Side-chain replacements in a minibinder against a bacterial DUF4926 domain-containing protein

The binder covers a surface of this DUF4926 domain-containing protein made mostly of beta strands, where aromatic and aliphatic side chains lie among polar and charged ones. It has 80 residues and meets that surface with five strands of its own. All structures and binding effects here are computed rather than measured, and may be mistaken.

Target sequence: MPELFDVVELTVDIPEHGLCAGMQGTIVHCHSGSYEAEFSNGAGETLDFLSLVPEQFIVVWRARTKSWVPLRERIAVLMDRLPEEAEREILDLAYILHARKHQSLTRRDAV

Starting binder sequence: NHGLNIKIKGELIVIRAPGGLRVILVRVSKNEFLAHVRSRKGIDLYDIDLKNLEEDLRAIKDVPDYVIDELIKFARRVAQ

Modelled complex:
């Protein structure tokens, strides 16, 4: 559950505020079922405070533990929001990346 | 003002400074603020006791004194 001063990453675009998926904000106020977060644009100049629902973001840094959320946990949260068809596409990509790692390791000695 | 971008919302202040520094100070109880500091070195959190306000704020690492001065000013105004 998101908490005060957690860092969050958008999973959707919010074009009316110039924000894109992947941009990070910091929770500055918690309500029941919604969270106010402070964002800046890509240049770090514009401040914006947005009210968000949990489906619009994932937590990437936890204030409670002062630590980054592991990539595996971030992926798991996103997987829970995806239909089975998209999960299969992700698995296919994982096979491709796994094969590249194996090929890279075997080719390193040939150069 | 050293190129600061400052926004205040109630008992919350956000200061963005050159070099990727962003500080949020929020009042969390009658005698307490929390500071969230993001810099190129990472993220740090600080508990700020109103009874030791200047000392606690000055102890924040990697934040220039002119930013600390703004935080002190804000915290004193909010605490009145």
């Amino acid at each position: 559950m998101p908490e005060l001063f957690d860092v969050v990453e958008l999973t959707v675009d919010i074009p009316e505020h110039g924000l894109c998926a992947g941009m990070q904000g910091t929770i500055v106020h918690c309500h029941s079922g919604s969270y106010e977060a402070e964002f800046s644009n890509g240049a770090g100049e514009t401040l914006d405070f947005l009210s968000l629902v949990p489906e619009q973001f994932i937590v990437v840094w936890r204030a409670r533990t002062k630590s980054w959320v592991p990539l595996r946990e971030r992926i798991a949260v996103l997987m829970d929001r995806l239909p089975e068809e998209a999960e299969r596409e992700i698995l296919d990509l994982a096979y491709i990346l796994h094969a590249r790692k194996h090929q890279s390791l075997t080719r390193r000695d040939a150069v | 003002n050293h190129g600061l971008n400052i926004k205040i919302k109630g008992e919350l202040i956000v200061i963005r400074a050159p070099g990727g520094l962003r500080v949020i100070l929020v009042r969390v109880s009658k005698n307490e603020f929390l500071a969230h500091v993001r810099s190129r070195k990472g993220i740090d959190l600080y508990d700020i006791d109103l009874k030791n306000l200047e000392e606690d704020l000055r102890a924040i690492k990697d934040v220039p004194d002119y930013v600390i001065d703004e935080l002190i000013k804000f915290a004193r105004r909010v605490a009145q």

Each candidate is made from the baseline, the best design so far, and compared with it. Replacements carry forward only when a candidate becomes the baseline. Positions always refer to the binder, while names such as F5 refer to the target unless marked otherwise.

R to K at position 22 changes a strand 3 arginine that hydrogen-bonds to target T26 and forms a salt bridge with E38. The predicted effect is beneficial, and this candidate becomes the baseline. Lysine keeps both interactions, while binder H36 loses a hydrogen bond to the F5 backbone. The contacts do not explain the gain.

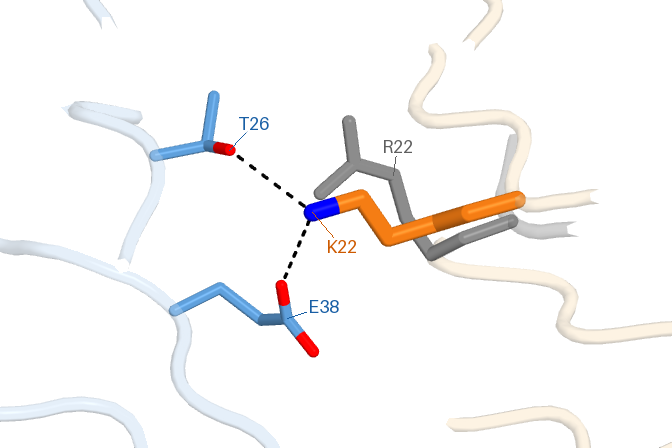
R to K at position 22 beside target T26 and E38, with the old side chain gray, the new one orange and target residues blue. Here and below, any dashes link polar atoms that lie close in one sampled model; a bond that most other predictions lack is treated as absent in the text.

V to M at position 26 comes with I to V at position 43. The strand 3 valine rests on target F5, and the strand 5 isoleucine on W61 and W68. The pair yields a binder predicted to grip about as firmly as the baseline. Methionine adds L4 and V28, and valine adds V7, but packing lost at positions 9 and 45 may offset these gains.

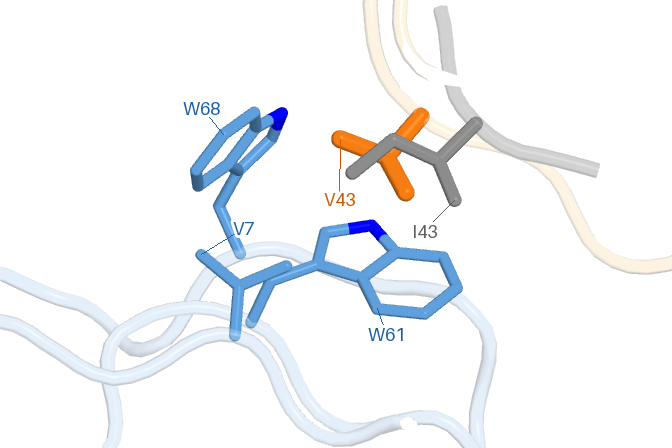
I to V at position 43, with target V7, W61 and W68.

L to F at position 12 and K to Y at position 22 alter a strand 2 leucine lying against target V28 and F49 and the lysine that engages T26 and E38. With both, the binder is expected to bind far less tightly. The rings keep the same partners, but the salt bridge from position 22 becomes a hydrogen bond, and binder R38 releases Q24. Lost charge, added bulk or both could be responsible.

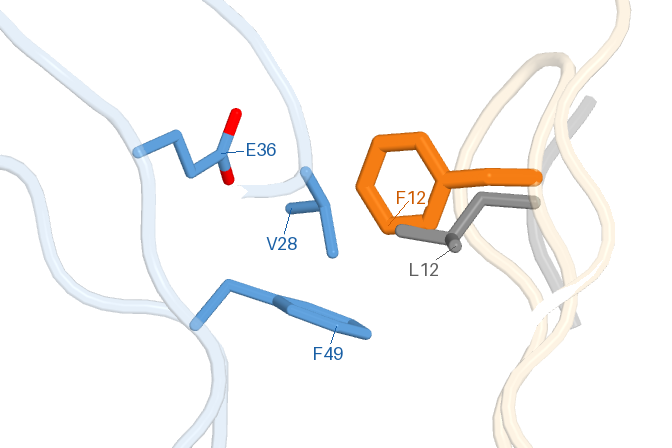
L to F at position 12, with target V28, E36 and F49.

H to K at position 36 replaces a strand 4 histidine that sits against target F5 and T26. This form is predicted to perform worse than the baseline. Lysine reaches W61 and bonds to the F5 backbone but leaves T26, and positions 22, 38 and 43 also lose contacts. A ring probably fits this spot better than a flexible, charged chain.

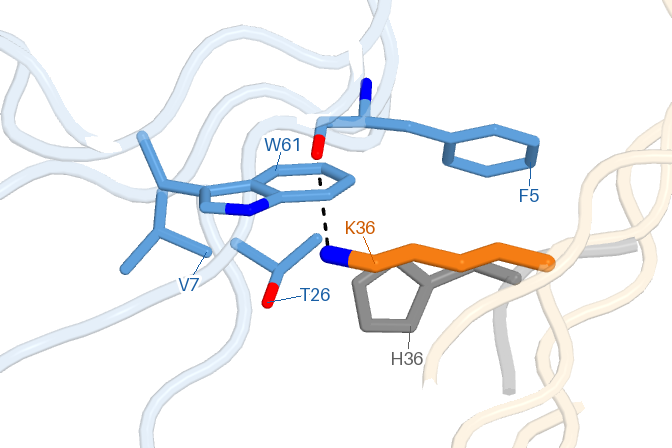
H to K at position 36, with target F5, V7, T26 and W61.

K to A at position 7 shortens a strand 1 lysine that lies along target T46 and F49. Carrying it, the binder is expected to attach with about equal firmness. Alanine still touches F49, so the long chain and its charge appear dispensable.

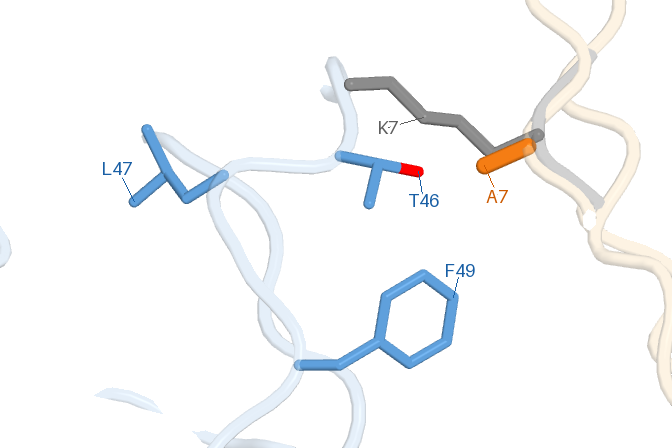
K to A at position 7, with target T46, L47 and F49.

R to N at position 38 is paired with L to I at position 45. The strand 4 arginine hydrogen-bonds to target Q24, and the strand 5 leucine nestles among F5, W61, A63 and K66. Relative to the baseline, the modelled association is essentially unaltered. Asparagine finds no lasting partner, while isoleucine keeps F5, W61 and A63. K66 now bonds to the backbone at position 45 and pairs with binder D44, so the Q24 bond may be either minor or compensated.

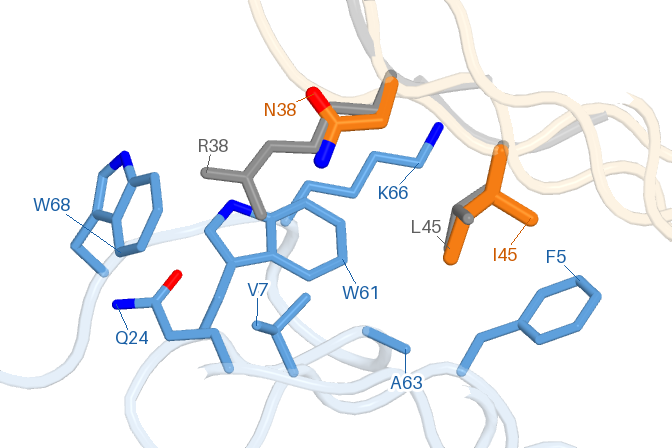
L to I at position 45 and R to N at position 38, with target F5, Q24, W61, A63 and K66.

I to M at position 43 exchanges the isoleucine resting on target W61 and W68. The computed verdict is detrimental. Methionine keeps both tryptophans and adds V7, and binder D44 pairs with K66, but binder L45 loses its packing against W61 and K66. The longer chain may unsettle its neighbour on the strand.

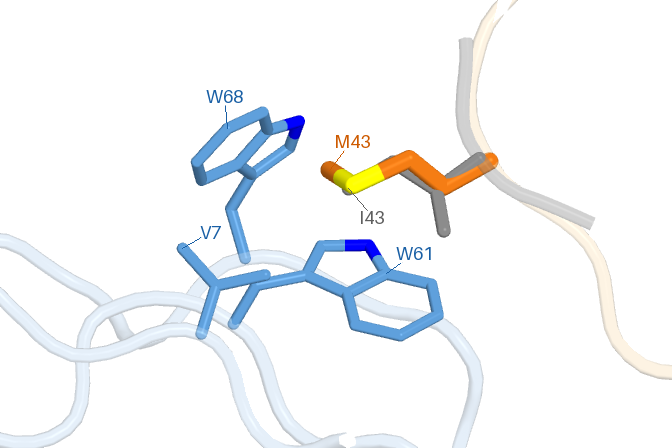
I to M at position 43, with target V7, W61 and W68.

K to M at position 9 accompanies L to M at position 45. The strand 1 lysine touches target F49 and forms a salt bridge with E36, while the leucine contacts F5, W61, A63 and K66. The resulting binder is predicted to grip less firmly than the baseline. Position 9 keeps only F49, position 45 trades K66 packing for a backbone hydrogen bond, and binder K7 leaves F49. The missing salt bridge is a plausible cause, though this pair does not isolate it.

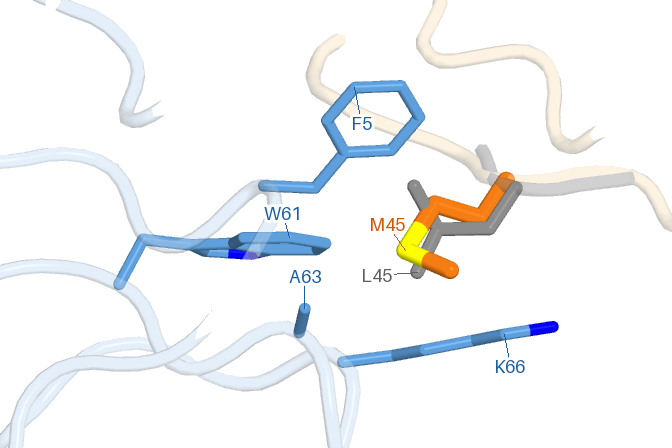
L to M at position 45, with target F5, W61, A63 and K66.

H to Y at position 36 and L to S at position 45 change the histidine on target F5 and T26 and the leucine among F5, W61, A63 and K66. With these, the binder is expected to bind less tightly. Tyrosine adds V7 and a hydrogen bond to T26, but serine offers only a backbone bond to K66. Losing the leucine's hydrophobic packing probably outweighs anything the ring adds.

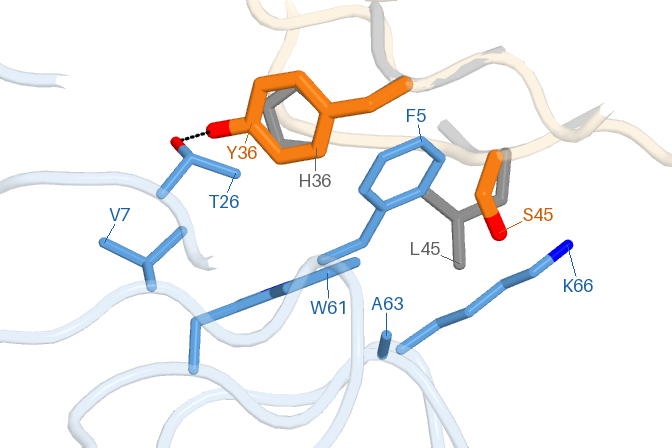
H to Y at position 36 and L to S at position 45, with target F5, V7, T26, W61 and K66.

I to L at position 24 comes with L to F at position 45. The strand 3 isoleucine covers target F5, T26 and V28, and the leucine lies in the patch around F5 and W61. In the prediction, this form performs worse than the baseline. Position 24 loses V28 and position 45 loses W61, suggesting that shape matters even among hydrophobic residues. Either replacement could carry the cost.

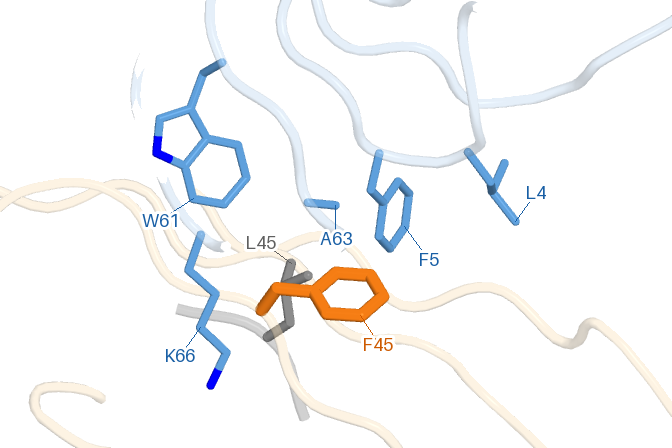
L to F at position 45, with target L4, F5, W61, A63 and K66.

A to L at position 35 enlarges a strand 4 alanine that only grazes target F5. The binder is expected to attach about as firmly as before. Leucine hardly reaches F5 either, probably because strand side chains alternate sides and it is positions 34 and 36 that face the target.

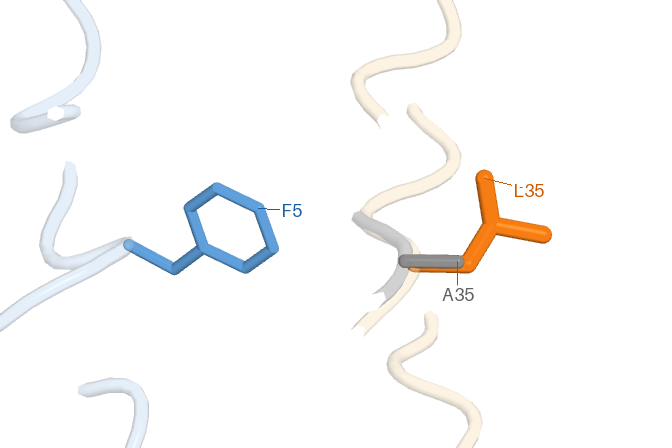
A to L at position 35, with target F5.

K to M at position 9, now alone, replaces the lysine that touches target F49 and pairs with E36. Relative to the baseline, it weakens the predicted association. Methionine retains F49 but gives up E36. Since the two side chains are similar in size, the positive charge is probably what matters.

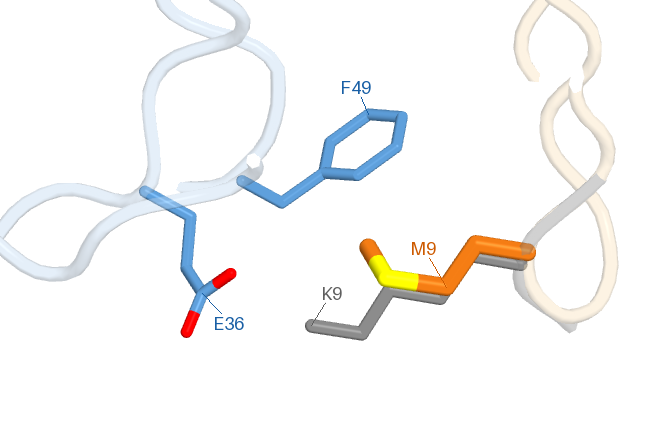
K to M at position 9, with target E36 and F49.

L to I at position 12 moves the branch point of the side chain lying on target V28 and F49. The computed effect is beneficial, and the candidate becomes the baseline, with binder K22 retained. Its partners are unchanged, so the contacts give no explanation. Beta-branched residues favor strands, and isoleucine may steady this one or fit more snugly.

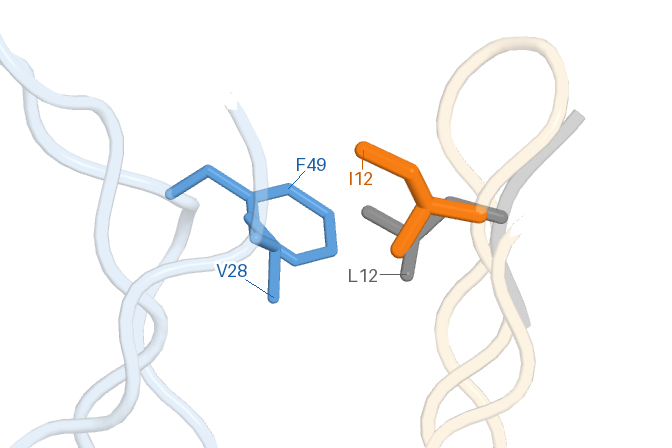
L to I at position 12, with target V28 and F49.

I to G at position 12 removes that side chain from target V28 and F49. This yields a binder predicted to grip far less firmly than the baseline. Glycine holds no stable contact with the target, which likely leaves the hydrophobic patch uncovered, and its flexibility may also loosen the strand.

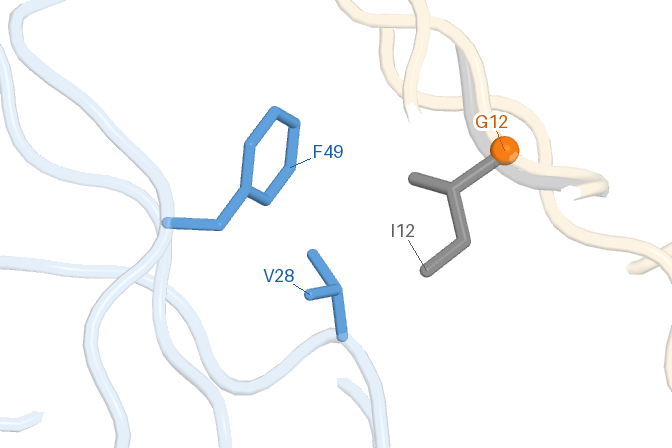
I to G at position 12, with target V28 and F49.

K to F at position 9 and L to F at position 45 replace the lysine on target E36 and F49 and the leucine on F5, W61, A63 and K66. With both, binding is expected to be far less tight. The binder cannot be placed reliably on the target, so the new contacts are unknown. A lost salt bridge combined with an ill-fitting ring would agree with earlier candidates.

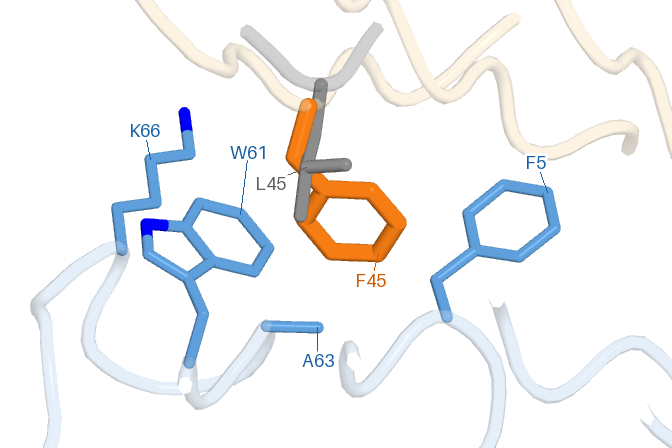
L to F at position 45, with target F5, W61, A63 and K66.

L to K at position 34 and H to F at position 36 alter two strand 4 residues that touch target F5, the histidine also meeting T26. This form is predicted to perform better than the baseline and takes its place. Lysine still lies against F5, while phenylalanine covers F5 and T26 and adds V7. A nonpolar ring plausibly suits this largely hydrophobic spot, but neither replacement can be credited alone.

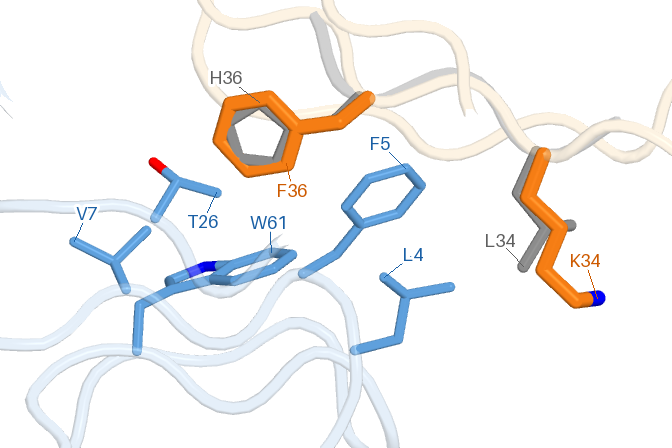
H to F at position 36 and L to K at position 34, with target L4, F5, V7, T26 and W61.

R to F at position 16 replaces a strand 2 arginine that forms a salt bridge with target E38 and touches S40 and L47. Carrying it, the binder is expected to attach with much the same firmness. Phenylalanine gives up those partners and meets G44 instead. The salt bridge may be dispensable because binder K22 also pairs with E38.

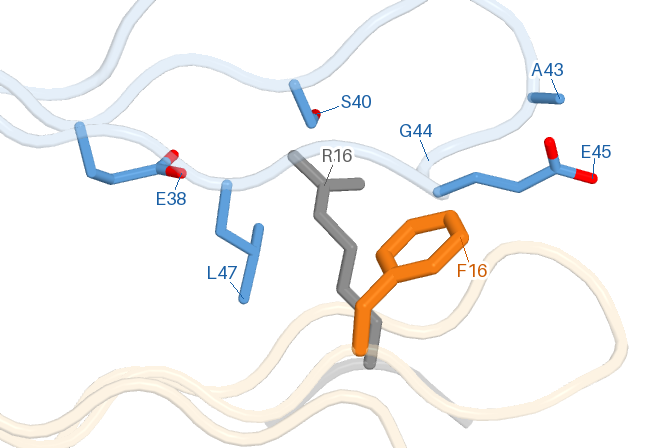
R to F at position 16, with target E38, S40, G44 and L47.

L to V at position 45 shortens the leucine among target F5, W61, A63 and K66. Relative to the baseline, the computed association hardly changes. Valine loses only A63, and binder D44 gains a salt bridge with K66. A smaller branched chain seems sufficient when it still reaches F5 and W61.

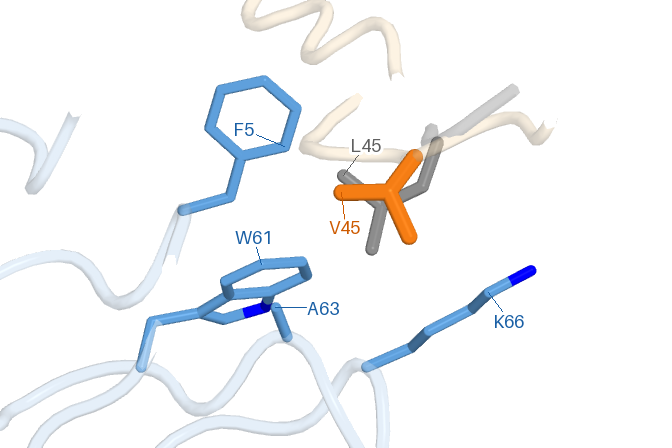
L to V at position 45, with target F5, W61, A63 and K66.

F to G at position 36 removes the ring covering target F5, V7 and T26. The predicted verdict is detrimental. Glycine merely brushes F5, and binder K7, V14 and R16 all lose their packing against L47. The ring may therefore help seat the wider sheet as well as fill its own site.

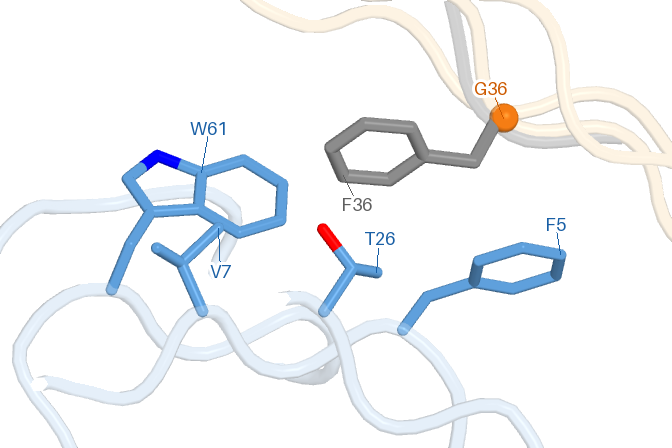
F to G at position 36, with target F5, V7, T26 and W61.

The best design overall carries L to I at position 12, R to K at position 22, L to K at position 34 and H to F at position 36. It is predicted to bind far better than the starting binder, and its interface is modelled with confidence.

Final binder sequence: NHGLNIKIKGEIIVIRAPGGLKVILVRVSKNEFKAFVRSRKGIDLYDIDLKNLEEDLRAIKDVPDYVIDELIKFARRVAQ

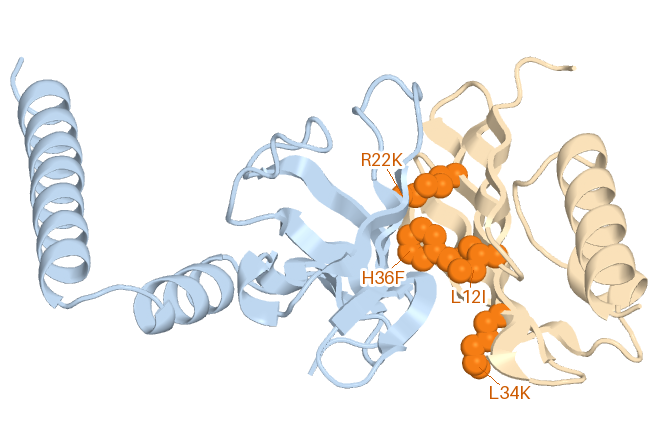
The whole final complex, with the target pale blue, the binder pale orange and side chains that differ from the start as orange spheres.

The predictions favor well-fitted hydrophobic side chains across the target's strands: isoleucine at position 12 against V28 and F49, and phenylalanine at position 36 over F5, V7 and T26, alongside lysine at position 34. They also support keeping isoleucine at position 43 on W61 and W68 and a branched aliphatic residue at position 45 on F5 and W61. Isoleucine is the safer choice at position 24, though it is varied only in a pair. Among charged contacts, they favor lysine at position 9 for E36 and at position 22 for E38. Positions 7, 16 and 35, and perhaps 38, tolerate the replacements tried.

The predictions disfavor glycine at position 12 or 36, lysine at position 36, methionine at position 43 and loss of the charge at position 9. On the weaker evidence of paired replacements, they also argue against aromatic rings at positions 12, 22 and 45, and against serine at position 45.